# Fitting a minibinder to the protein component of bacterial ribonuclease P

This site posed a problem of mixed chemistry. Aromatic and aliphatic side chains lay among lysines and arginines, so a binder had to cover greasy surface while accommodating the positive charge around it. The target was the protein component of bacterial ribonuclease P, the enzyme that matures the 5′ ends of transfer RNAs. All structures and binding effects here were computed, not measured.

Target sequence: MRFITSTREFQSIYQNYTKFSGNLFIYLIENNSSEEEFAVGIVTSKKVGKAVRRNKIKRRVKSFFRENRAQISAKGKMIIIAKPAAADADWQEIKKELHDFLEKIKTK

Starting binder, 69 residues: DEEDEYINKLRIFVNLVVQLEELKDGDSEESKAEKKRLIKAAREIAEEVGLGEDDDIAAGFVALIQEAQ

In silico complex, binder last:
């Protein structure tokens, strides 16, 4: 798995995606992706809070995917967008939602 | 709704940055003028949605405006 920093990859996802909205995050999954490696882009924006809080969320999301990379069987590209509620969530709540979402998208 | 409007602003930002990337090596007066227009438009959206310099979605834009003198 890898993290998206390329503008063209963000653009590719925004052209054709399926949206899932969780309590803490919005997930945009690229439709019909040919990407063989699971790739994640992270967006936080000022609706979430000040830069310190946004960077904390970004680090936590990145840490989750790094810690669980061996268990991720998904392929393709996704954008994760933090909702304001993510700024006030504790680490266990963030991990639970992200874990539950990965399990949801595993199904066939 | 409000989520879809926000997502659309991010999409517009990304589209503007890609257009800017395609022009970055252009020398014509038309290319220079278009580059200035795209930078202004992208910066306005980035400020509206609150993208920072260390947001991954903005990394390409930040790199381009740092190279522009």
């Amino acid at each position: 798995m890898r993290f998206i920093t390329s503008t063209r990859e963000f653009q590719s996802i925004y052209q054709n995606y399926t949206k899932f909205s969780g309590n803490l995050f919005i997930y945009l999954i690229e439709n019909n992706s040919s990407e063989e490696e699971f790739a994640v882009g992270i967006v936080t924006s000022k609706k979430v809070g000040k830069a310190v809080r946004r960077n904390k969320i970004k680090r936590r999301v990145k840490s989750f995917f790094r810690e669980n990379r061996a268990q991720i069987s998904a392929k393709g590209k996704m954008i994760i967008i933090a909702k304001p509620a993510a700024a006030d969530a504790d680490w266990q709540e963030i991990k639970k939602e992200l874990h539950d979402f990965l399990e949801k998208i595993k199904t066939k | 709704d409000e989520e879809d409007e926000y997502i659309n602003k991010l999409r517009i930002f990304v589209n503007l940055v890609v257009q800017l990337e395609e022009l970055k090596d252009g020398d014509s007066e038309e290319s220079k003028a278009e580059k200035k227009r795209l930078i202004k438009a992208a910066r306005e959206i980035a400020e509206e949605v609150g993208l920072g310099e260390d947001d991954d979605i903005a990394a390409g834009f930040v790199a381009l405006i740092q190279e522009a003198q």

In the starting model, the binder's first helix laid Ile7, Leu10, Arg11 and Val14 against the target's Tyr14, while its Glu3, Asp4 and Glu22 paired with basic target residues. A loop and the start of the third helix formed another patch, near the target's Phe10, Thr44 and Lys58. Each mutant was made from the current lead, the best design up to that point, and compared with it.

## Asp55Pro

The binder's loop residue Asp55 hydrogen-bonded to the target's Thr44. Next to the starting design, the Asp55Pro mutant was predicted to bind equally well, and it was not kept. Proline gave up that bond and only brushed the target's Asn55 and Lys58. The neighbouring binder Asp54 traded its backbone hydrogen bond with Lys58 for a salt bridge, which may have offset the loss.

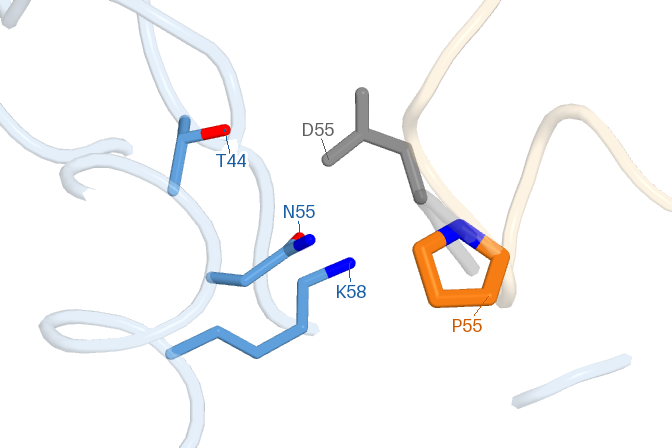
Asp55Pro with target Thr44, Asn55 and Lys58, showing the old side chain in gray, the new one in orange and the target's residues in blue. Only one of the repeated predictions is pictured each time, with dashes for its possible hydrogen bonds; the description keeps to bonds found in a majority of the models.

## Ile7Trp and Glu22Trp

Ile7 nestled among the target's Tyr14, Tyr17, Lys19 and Leu28, and Glu22 formed a salt bridge with target Arg8. With both changed to tryptophan, the computed verdict was far worse binding, and the pair was dropped. The binder could no longer be placed reliably on the target. Crowding at position 7 and loss of the charge pair were both plausible causes, but could not be separated.

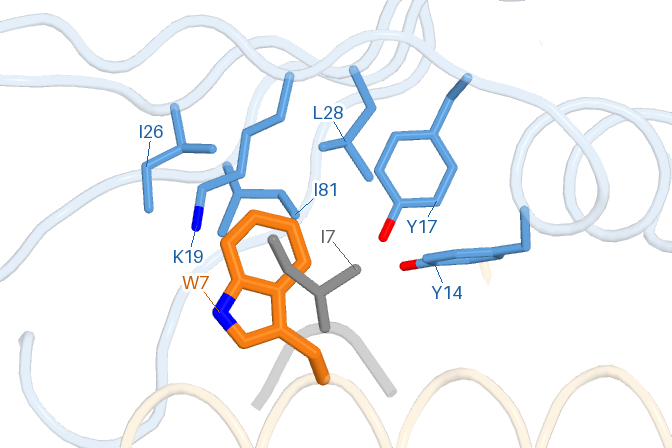
Ile7Trp with target Tyr14, Tyr17, Lys19, Ile26, Leu28 and Ile81.

## Arg11Ser

The binder's Arg11 rested against the target's Tyr14. Predicted binding after Arg11Ser remained comparable, so arginine stayed. Serine still touched the tyrosine, suggesting that neither arginine's length nor its charge was needed.

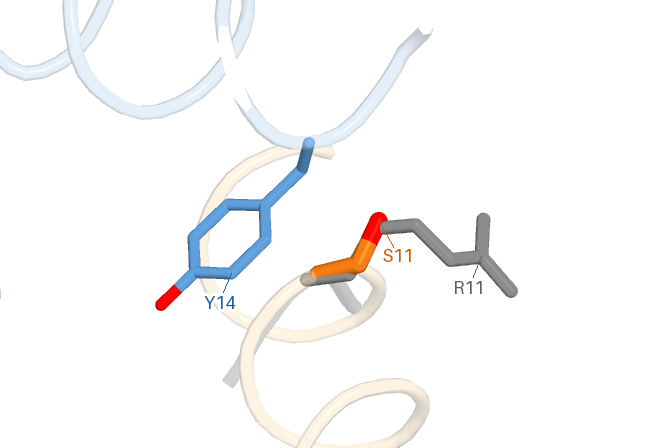
Arg11Ser with target Tyr14.

## Glu47Val

Glu47, on the binder's second helix, had no persistent contact with the target. In the model, Glu47Val left the binder holding on just as tightly, and it was set aside. Valine made no lasting contact either, so the change probably had nothing to act on.

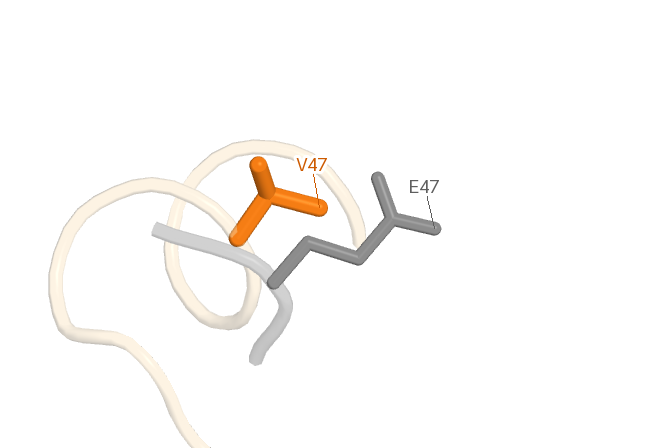
Glu47Val, with no target residue close enough to be drawn.

## Arg11Gln

Arg11, lying on the target's Tyr14, was next changed to glutamine. The model suggested that affinity stayed where it was, and the lead was unchanged. Glutamine kept the packing and added a hydrogen bond to that tyrosine's backbone. Such a bond may only repay the cost of stripping water from its partners.

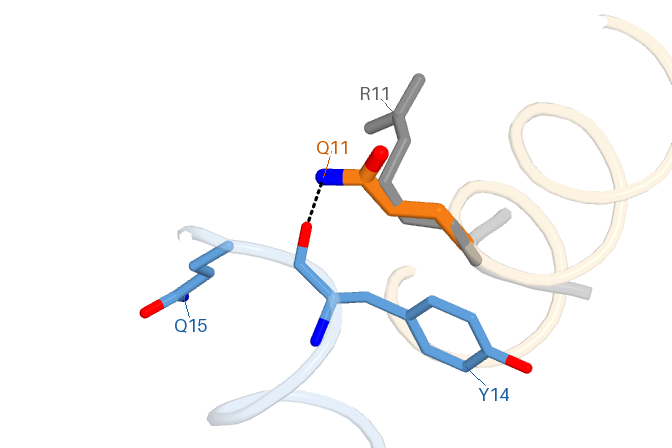
Arg11Gln with target Tyr14 and Gln15.

## Ile7Tyr and Arg11Ile

Both Ile7 and Arg11 touched the target's Tyr14, and Ile7 also met its Tyr17, Lys19 and Leu28. Compared with the current lead, the mutant with Ile7Tyr and Arg11Ile was predicted to bind far worse and was discarded.

Ile11 stayed on Tyr14, but Tyr7 now lay against the target's Lys19, Ile26 and Ile81. The binder's Glu3 lost its links to target Ser21 and Lys83, and its Asp4 lost Lys19, although salt bridges appeared elsewhere. Given the tolerance of position 11, the large ring at position 7 was the likelier cause, but this pair could not establish that.

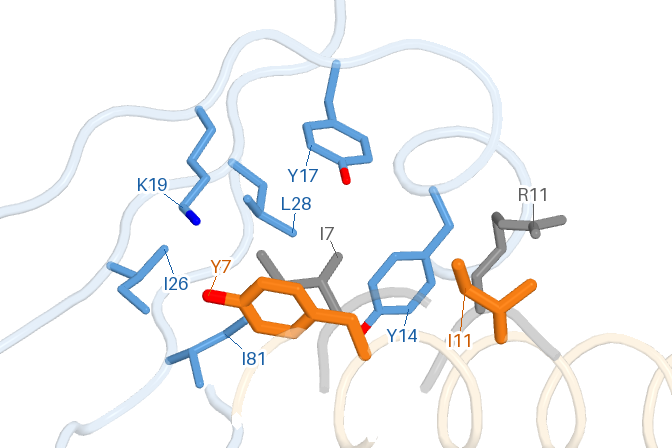
Ile7Tyr and Arg11Ile with target Tyr14, Tyr17, Lys19, Ile26, Leu28 and Ile81.

## Asp54Glu

The binder's Asp54 hydrogen-bonded through its backbone to the target's Lys58. For Asp54Glu the prediction was no real difference, and aspartate was retained. Glutamate kept the backbone bond, reached the target's Arg54 with a salt bridge and leaned on its Asn55. Those additions brought no evident gain, perhaps because water competes well for charges on a flexible loop.

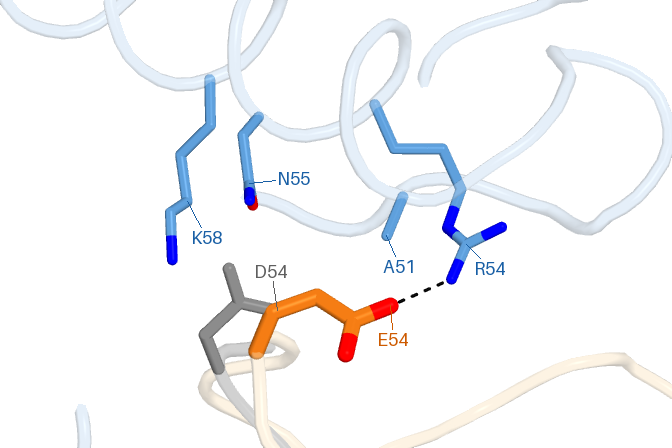
Asp54Glu with target Ala51, Arg54, Asn55 and Lys58.

## Glu47Asp

Glu47, without a regular partner on the target, was shortened to aspartate. Modelled binding again remained comparable, and the change was not adopted. Aspartate also stayed clear of the target, consistent with a position outside the interface.

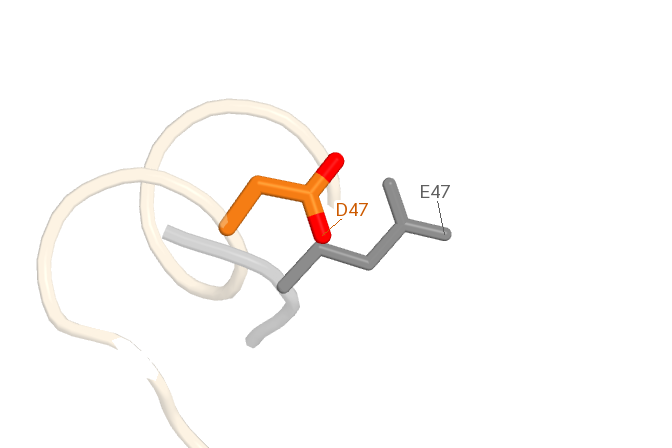
Glu47Asp, with no target residue near enough to show.

## Asp54Ala and Asp56Glu

Asp54 held the target's Lys58 through its backbone, while Asp56 paired with the same lysine and lay against target Thr5 and Phe10. Together, Asp54Ala and Asp56Glu were expected to leave binding about as tight as before, and neither was kept.

Alanine preserved the backbone bond, which needs no particular side chain. Glu56 kept Thr5, left Phe10 and switched its salt bridge to target Lys62. Elsewhere, binder Glu21 paired with target Arg8, and binder Gly50 lost its backbone bond to target Lys46. Gains and losses may have cancelled.

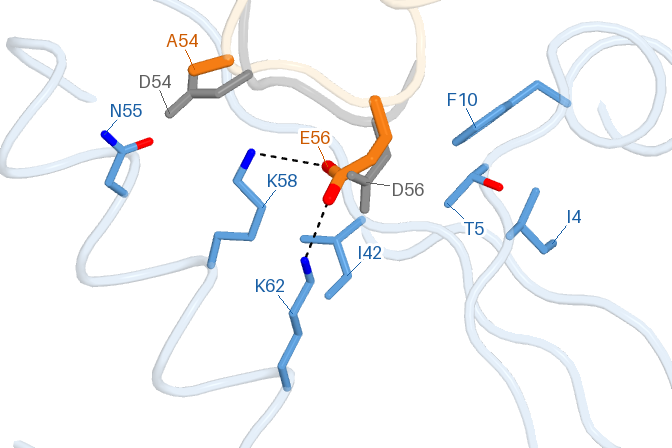
Asp56Glu and Asp54Ala with target Ile4, Thr5, Phe10, Ile42, Asn55, Lys58 and Lys62.

## Leu10Gln

The binder's Leu10 packed against the target's Tyr14. The model suggested that Leu10Gln raised affinity, and this mutant became the current lead. Glutamine kept the packing and also hydrogen-bonded to the tyrosine. The bond may have helped, but so may the shape, since a slender, flexible side chain could settle beside the ring more easily than forked leucine.

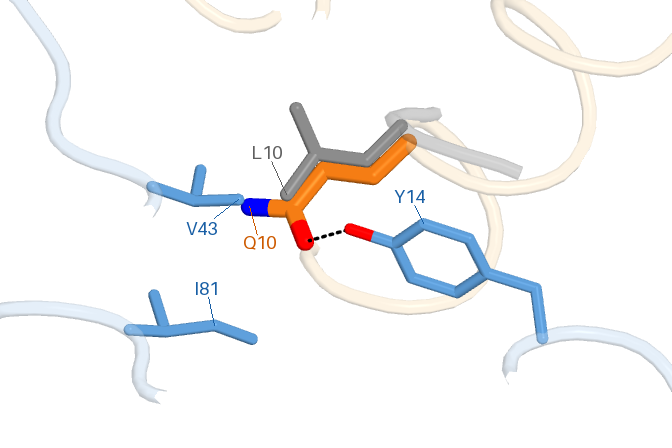
Leu10Gln with target Tyr14, Val43 and Ile81.

## Arg11Phe and Val14Thr

Arg11 touched the target's Tyr14, and the binder's Val14 touched target Phe10, Gln11 and Tyr14. Beside the current lead, the mutant with Arg11Phe and Val14Thr was predicted to bind about equally well, so it went no further.

Phe11 spread across the target's Tyr14 and Gln15. Thr14, similar to valine in shape but more polar, kept target Gln11 and Tyr14 and exchanged Phe10 for Thr7. The binder's Ile57 lost target Val43 and gained a backbone bond to Thr7. Either both changes were tolerated or their effects balanced.

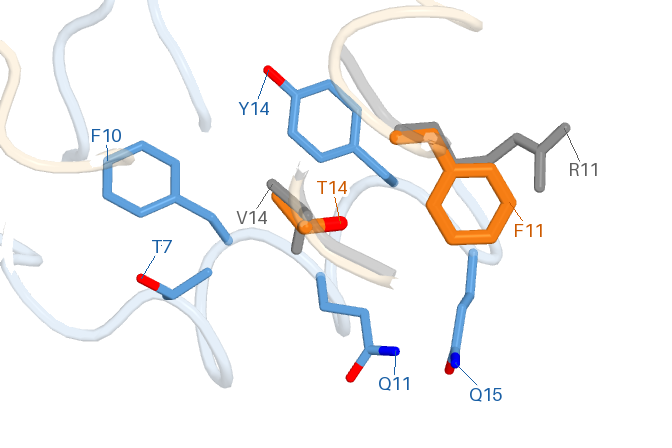
Val14Thr and Arg11Phe with target Thr7, Phe10, Gln11, Tyr14 and Gln15.

## Arg11Ser alongside Gln10

Arg11, still against the target's Tyr14, was changed to serine again, now with glutamine next door. The computed result was no appreciable difference, and arginine remained. Serine touched the tyrosine as before, so the tolerance of this position apparently survived the change of neighbour.

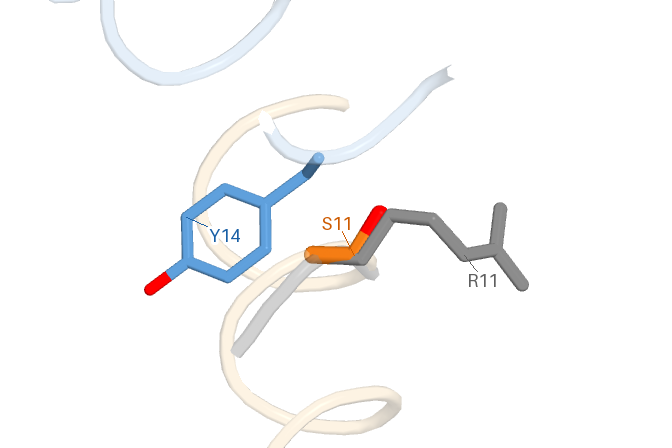
Arg11Ser with target Tyr14.

## Asp55Glu

In the current lead, Asp55 still hydrogen-bonded to the target's Thr44. Predicted binding improved after Asp55Glu, and the change was carried forward.

Glutamate packed against Thr44, hydrogen-bonded to both its side chain and its backbone, and formed salt bridges with the target's Arg54 and Lys58. Binder Asp54 also gained a salt bridge to Lys58, while binder Asp56 lost its own. The extra methylene probably let the carboxylate reach the threonine and the basic residues together. Aspartate had seemingly fallen short, which would explain why replacing it with proline cost so little.

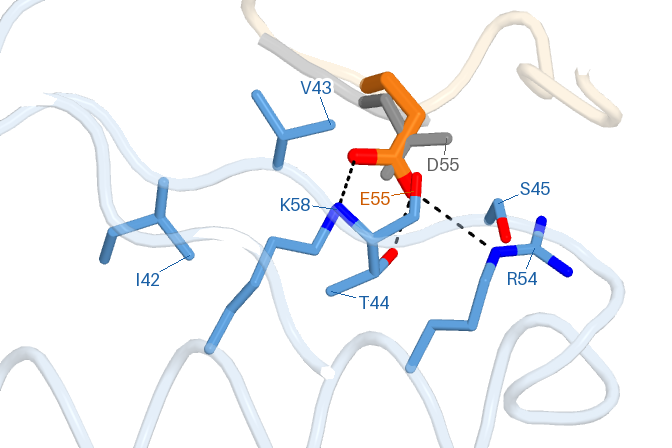
Asp55Glu with target Ile42, Val43, Thr44, Ser45, Arg54 and Lys58.

## Gln10Met and Glu21Ser

Gln10 packed on and hydrogen-bonded to the target's Tyr14, whereas Glu21 only grazed target Thr7 and Arg8. Gln10Met with Glu21Ser was predicted to tighten binding, and this mutant became the current lead.

Methionine lay against Tyr14 without a hydrogen bond, and serine barely reached Arg8. The binder's Tyr6 lost its contacts with target Ser45 and Lys47. The contacts did not explain the gain, nor could it be assigned to either change. Methionine did share glutamine's unbranched shape, and its sulfur could suit an aromatic ring.

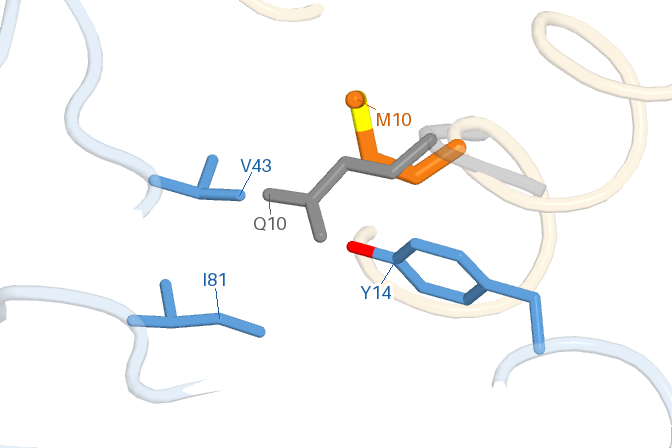
Gln10Met with target Tyr14, Val43 and Ile81.

## Asn8Arg

The binder's Asn8 made only glancing contact with the target's Tyr17. According to the model, Asn8Arg left affinity about where it was, and it was not retained. Arginine found no steady partner and presumably faced solvent.

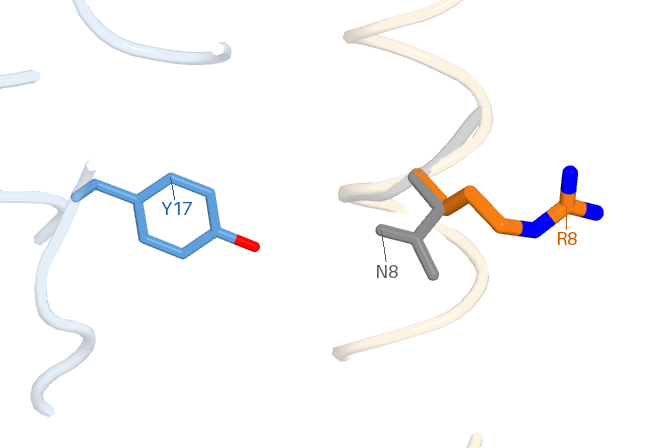
Asn8Arg with target Tyr17.

## Ile7Tyr

Ile7, still seated among the target's Tyr14, Tyr17, Lys19 and Leu28, was now changed to tyrosine on its own. This mutant was predicted to bind far worse than the current lead, so isoleucine stayed.

Tyrosine lost target Tyr14 and extended toward Ile26 and Ile81, while the binder's Glu3 lost its hold on target Ser21, Ile26 and Lys83. The ring was probably too large for the hollow and displaced the start of the helix. That reading also fitted both earlier mutants with an aromatic residue here.

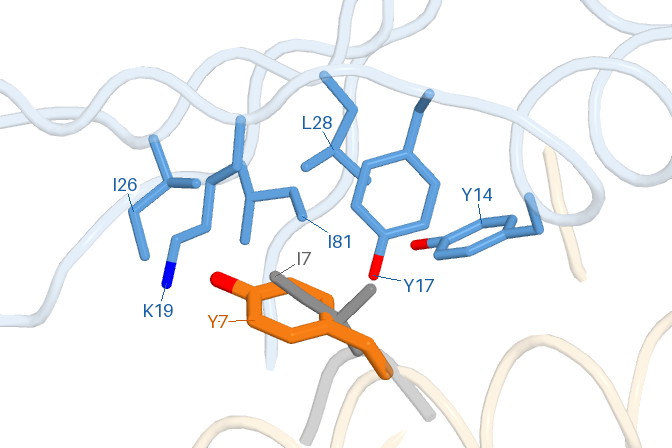
Ile7Tyr with target Tyr14, Tyr17, Lys19, Ile26, Leu28 and Ile81.

## Met10Leu

Met10, packed against the target's Tyr14, was returned to the original leucine. The predicted outcome was worse binding, and methionine was kept. Leucine touched the same tyrosine, so the identity of the partner did not explain the drop. Leucine had now trailed both glutamine and methionine, suggesting that an unbranched side chain fitted better here, whether polar or not.

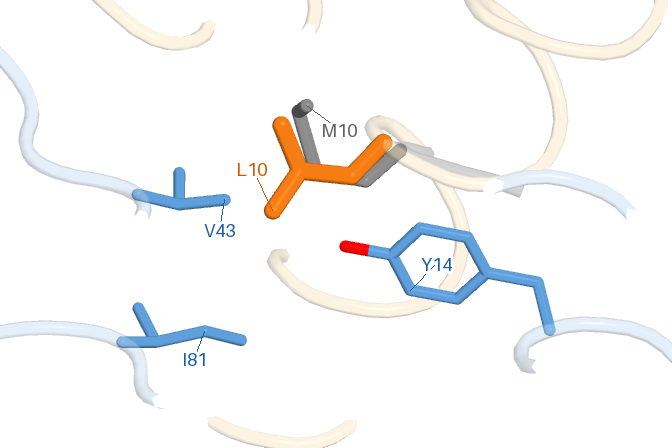
Met10Leu with target Tyr14, Val43 and Ile81.

## Ser21Glu and Gly60Pro

Ser21 lightly touched the target's Arg8, and Gly60, in the binder's third helix, just reached target Thr7. After Ser21Glu and Gly60Pro, computed binding remained comparable, and the lead stood.

Glutamate hydrogen-bonded to target Thr7, and proline skimmed Thr5 and Thr7. Binder Asp56 left target Phe10 and paired with Lys62. Serine therefore seemed dispensable at position 21, although the proline could have masked an effect.

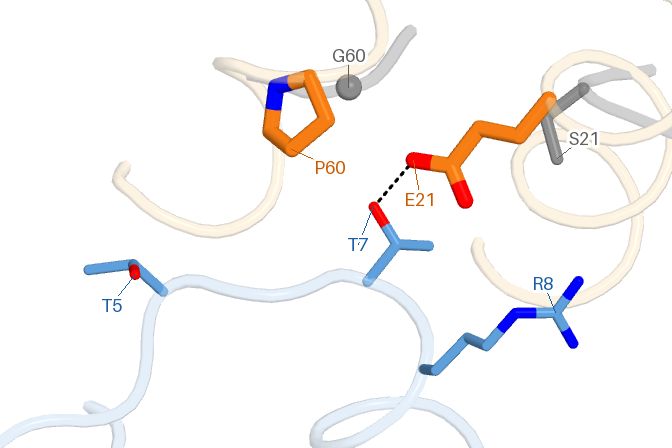
Ser21Glu and Gly60Pro with target Thr5, Thr7 and Arg8.

## Ile57Phe

Ile57, on the binder's third helix, packed against the target's Phe10, Tyr14 and Val43. In the model, Ile57Phe left the binder holding on far less tightly, and it was rejected.

Phenylalanine kept Phe10 and Val43 and made a backbone hydrogen bond to target Thr7, but lost Tyr14. Nearby, binder Glu55 lost its salt bridge to target Arg54, and binder Asp56 came off Phe10. The rigid ring probably did not fit the space that isoleucine had filled, and shifted the adjoining loop.

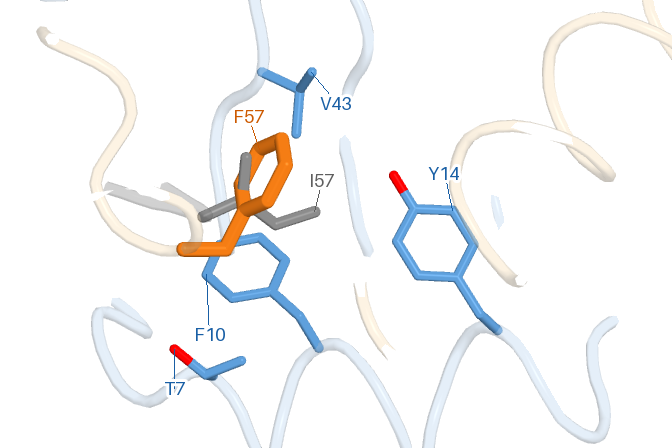
Ile57Phe with target Thr7, Phe10, Tyr14 and Val43.

## The resulting design

The best design differed from the start by Leu10Met, Glu21Ser and Asp55Glu. It was predicted to bind far better than the starting binder, with a confidently modelled interface.

Final sequence: DEEDEYINKMRIFVNLVVQLSELKDGDSEESKAEKKRLIKAAREIAEEVGLGEDEDIAAGFVALIQEAQ

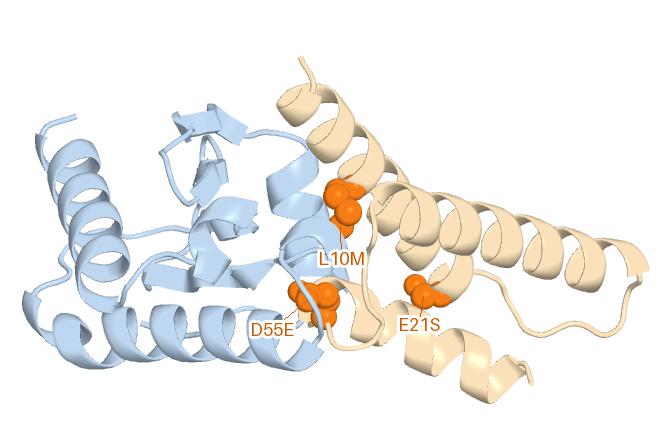
The whole final complex, with the target in pale blue, the binder in pale orange and the side chains that differ from the start as orange spheres.

## What this target wanted from a binder

The predictions favored a compact hydrophobic core around the target's Tyr14, carried by binder positions 7, 10 and 57. Isoleucine suited positions 7 and 57, and aromatic rings there were the thing to avoid: every mutant carrying one had far worse predicted binding. Position 10 favored a long, unbranched side chain, methionine or glutamine, over leucine.

Around that core, the models favored an acid with enough reach, namely glutamate at binder position 55, spanning the target's Thr44, Arg54 and Lys58. The binder's Glu3, Asp4 and Glu22 also met basic target residues, although their individual worth was never isolated. Binder positions 8, 11, 47 and 54 tolerated the changes tried, and added contacts at 11 and 54 brought no predicted benefit. Overall, the predictions favored side chains of the right size and shape over those that simply touched more of the target.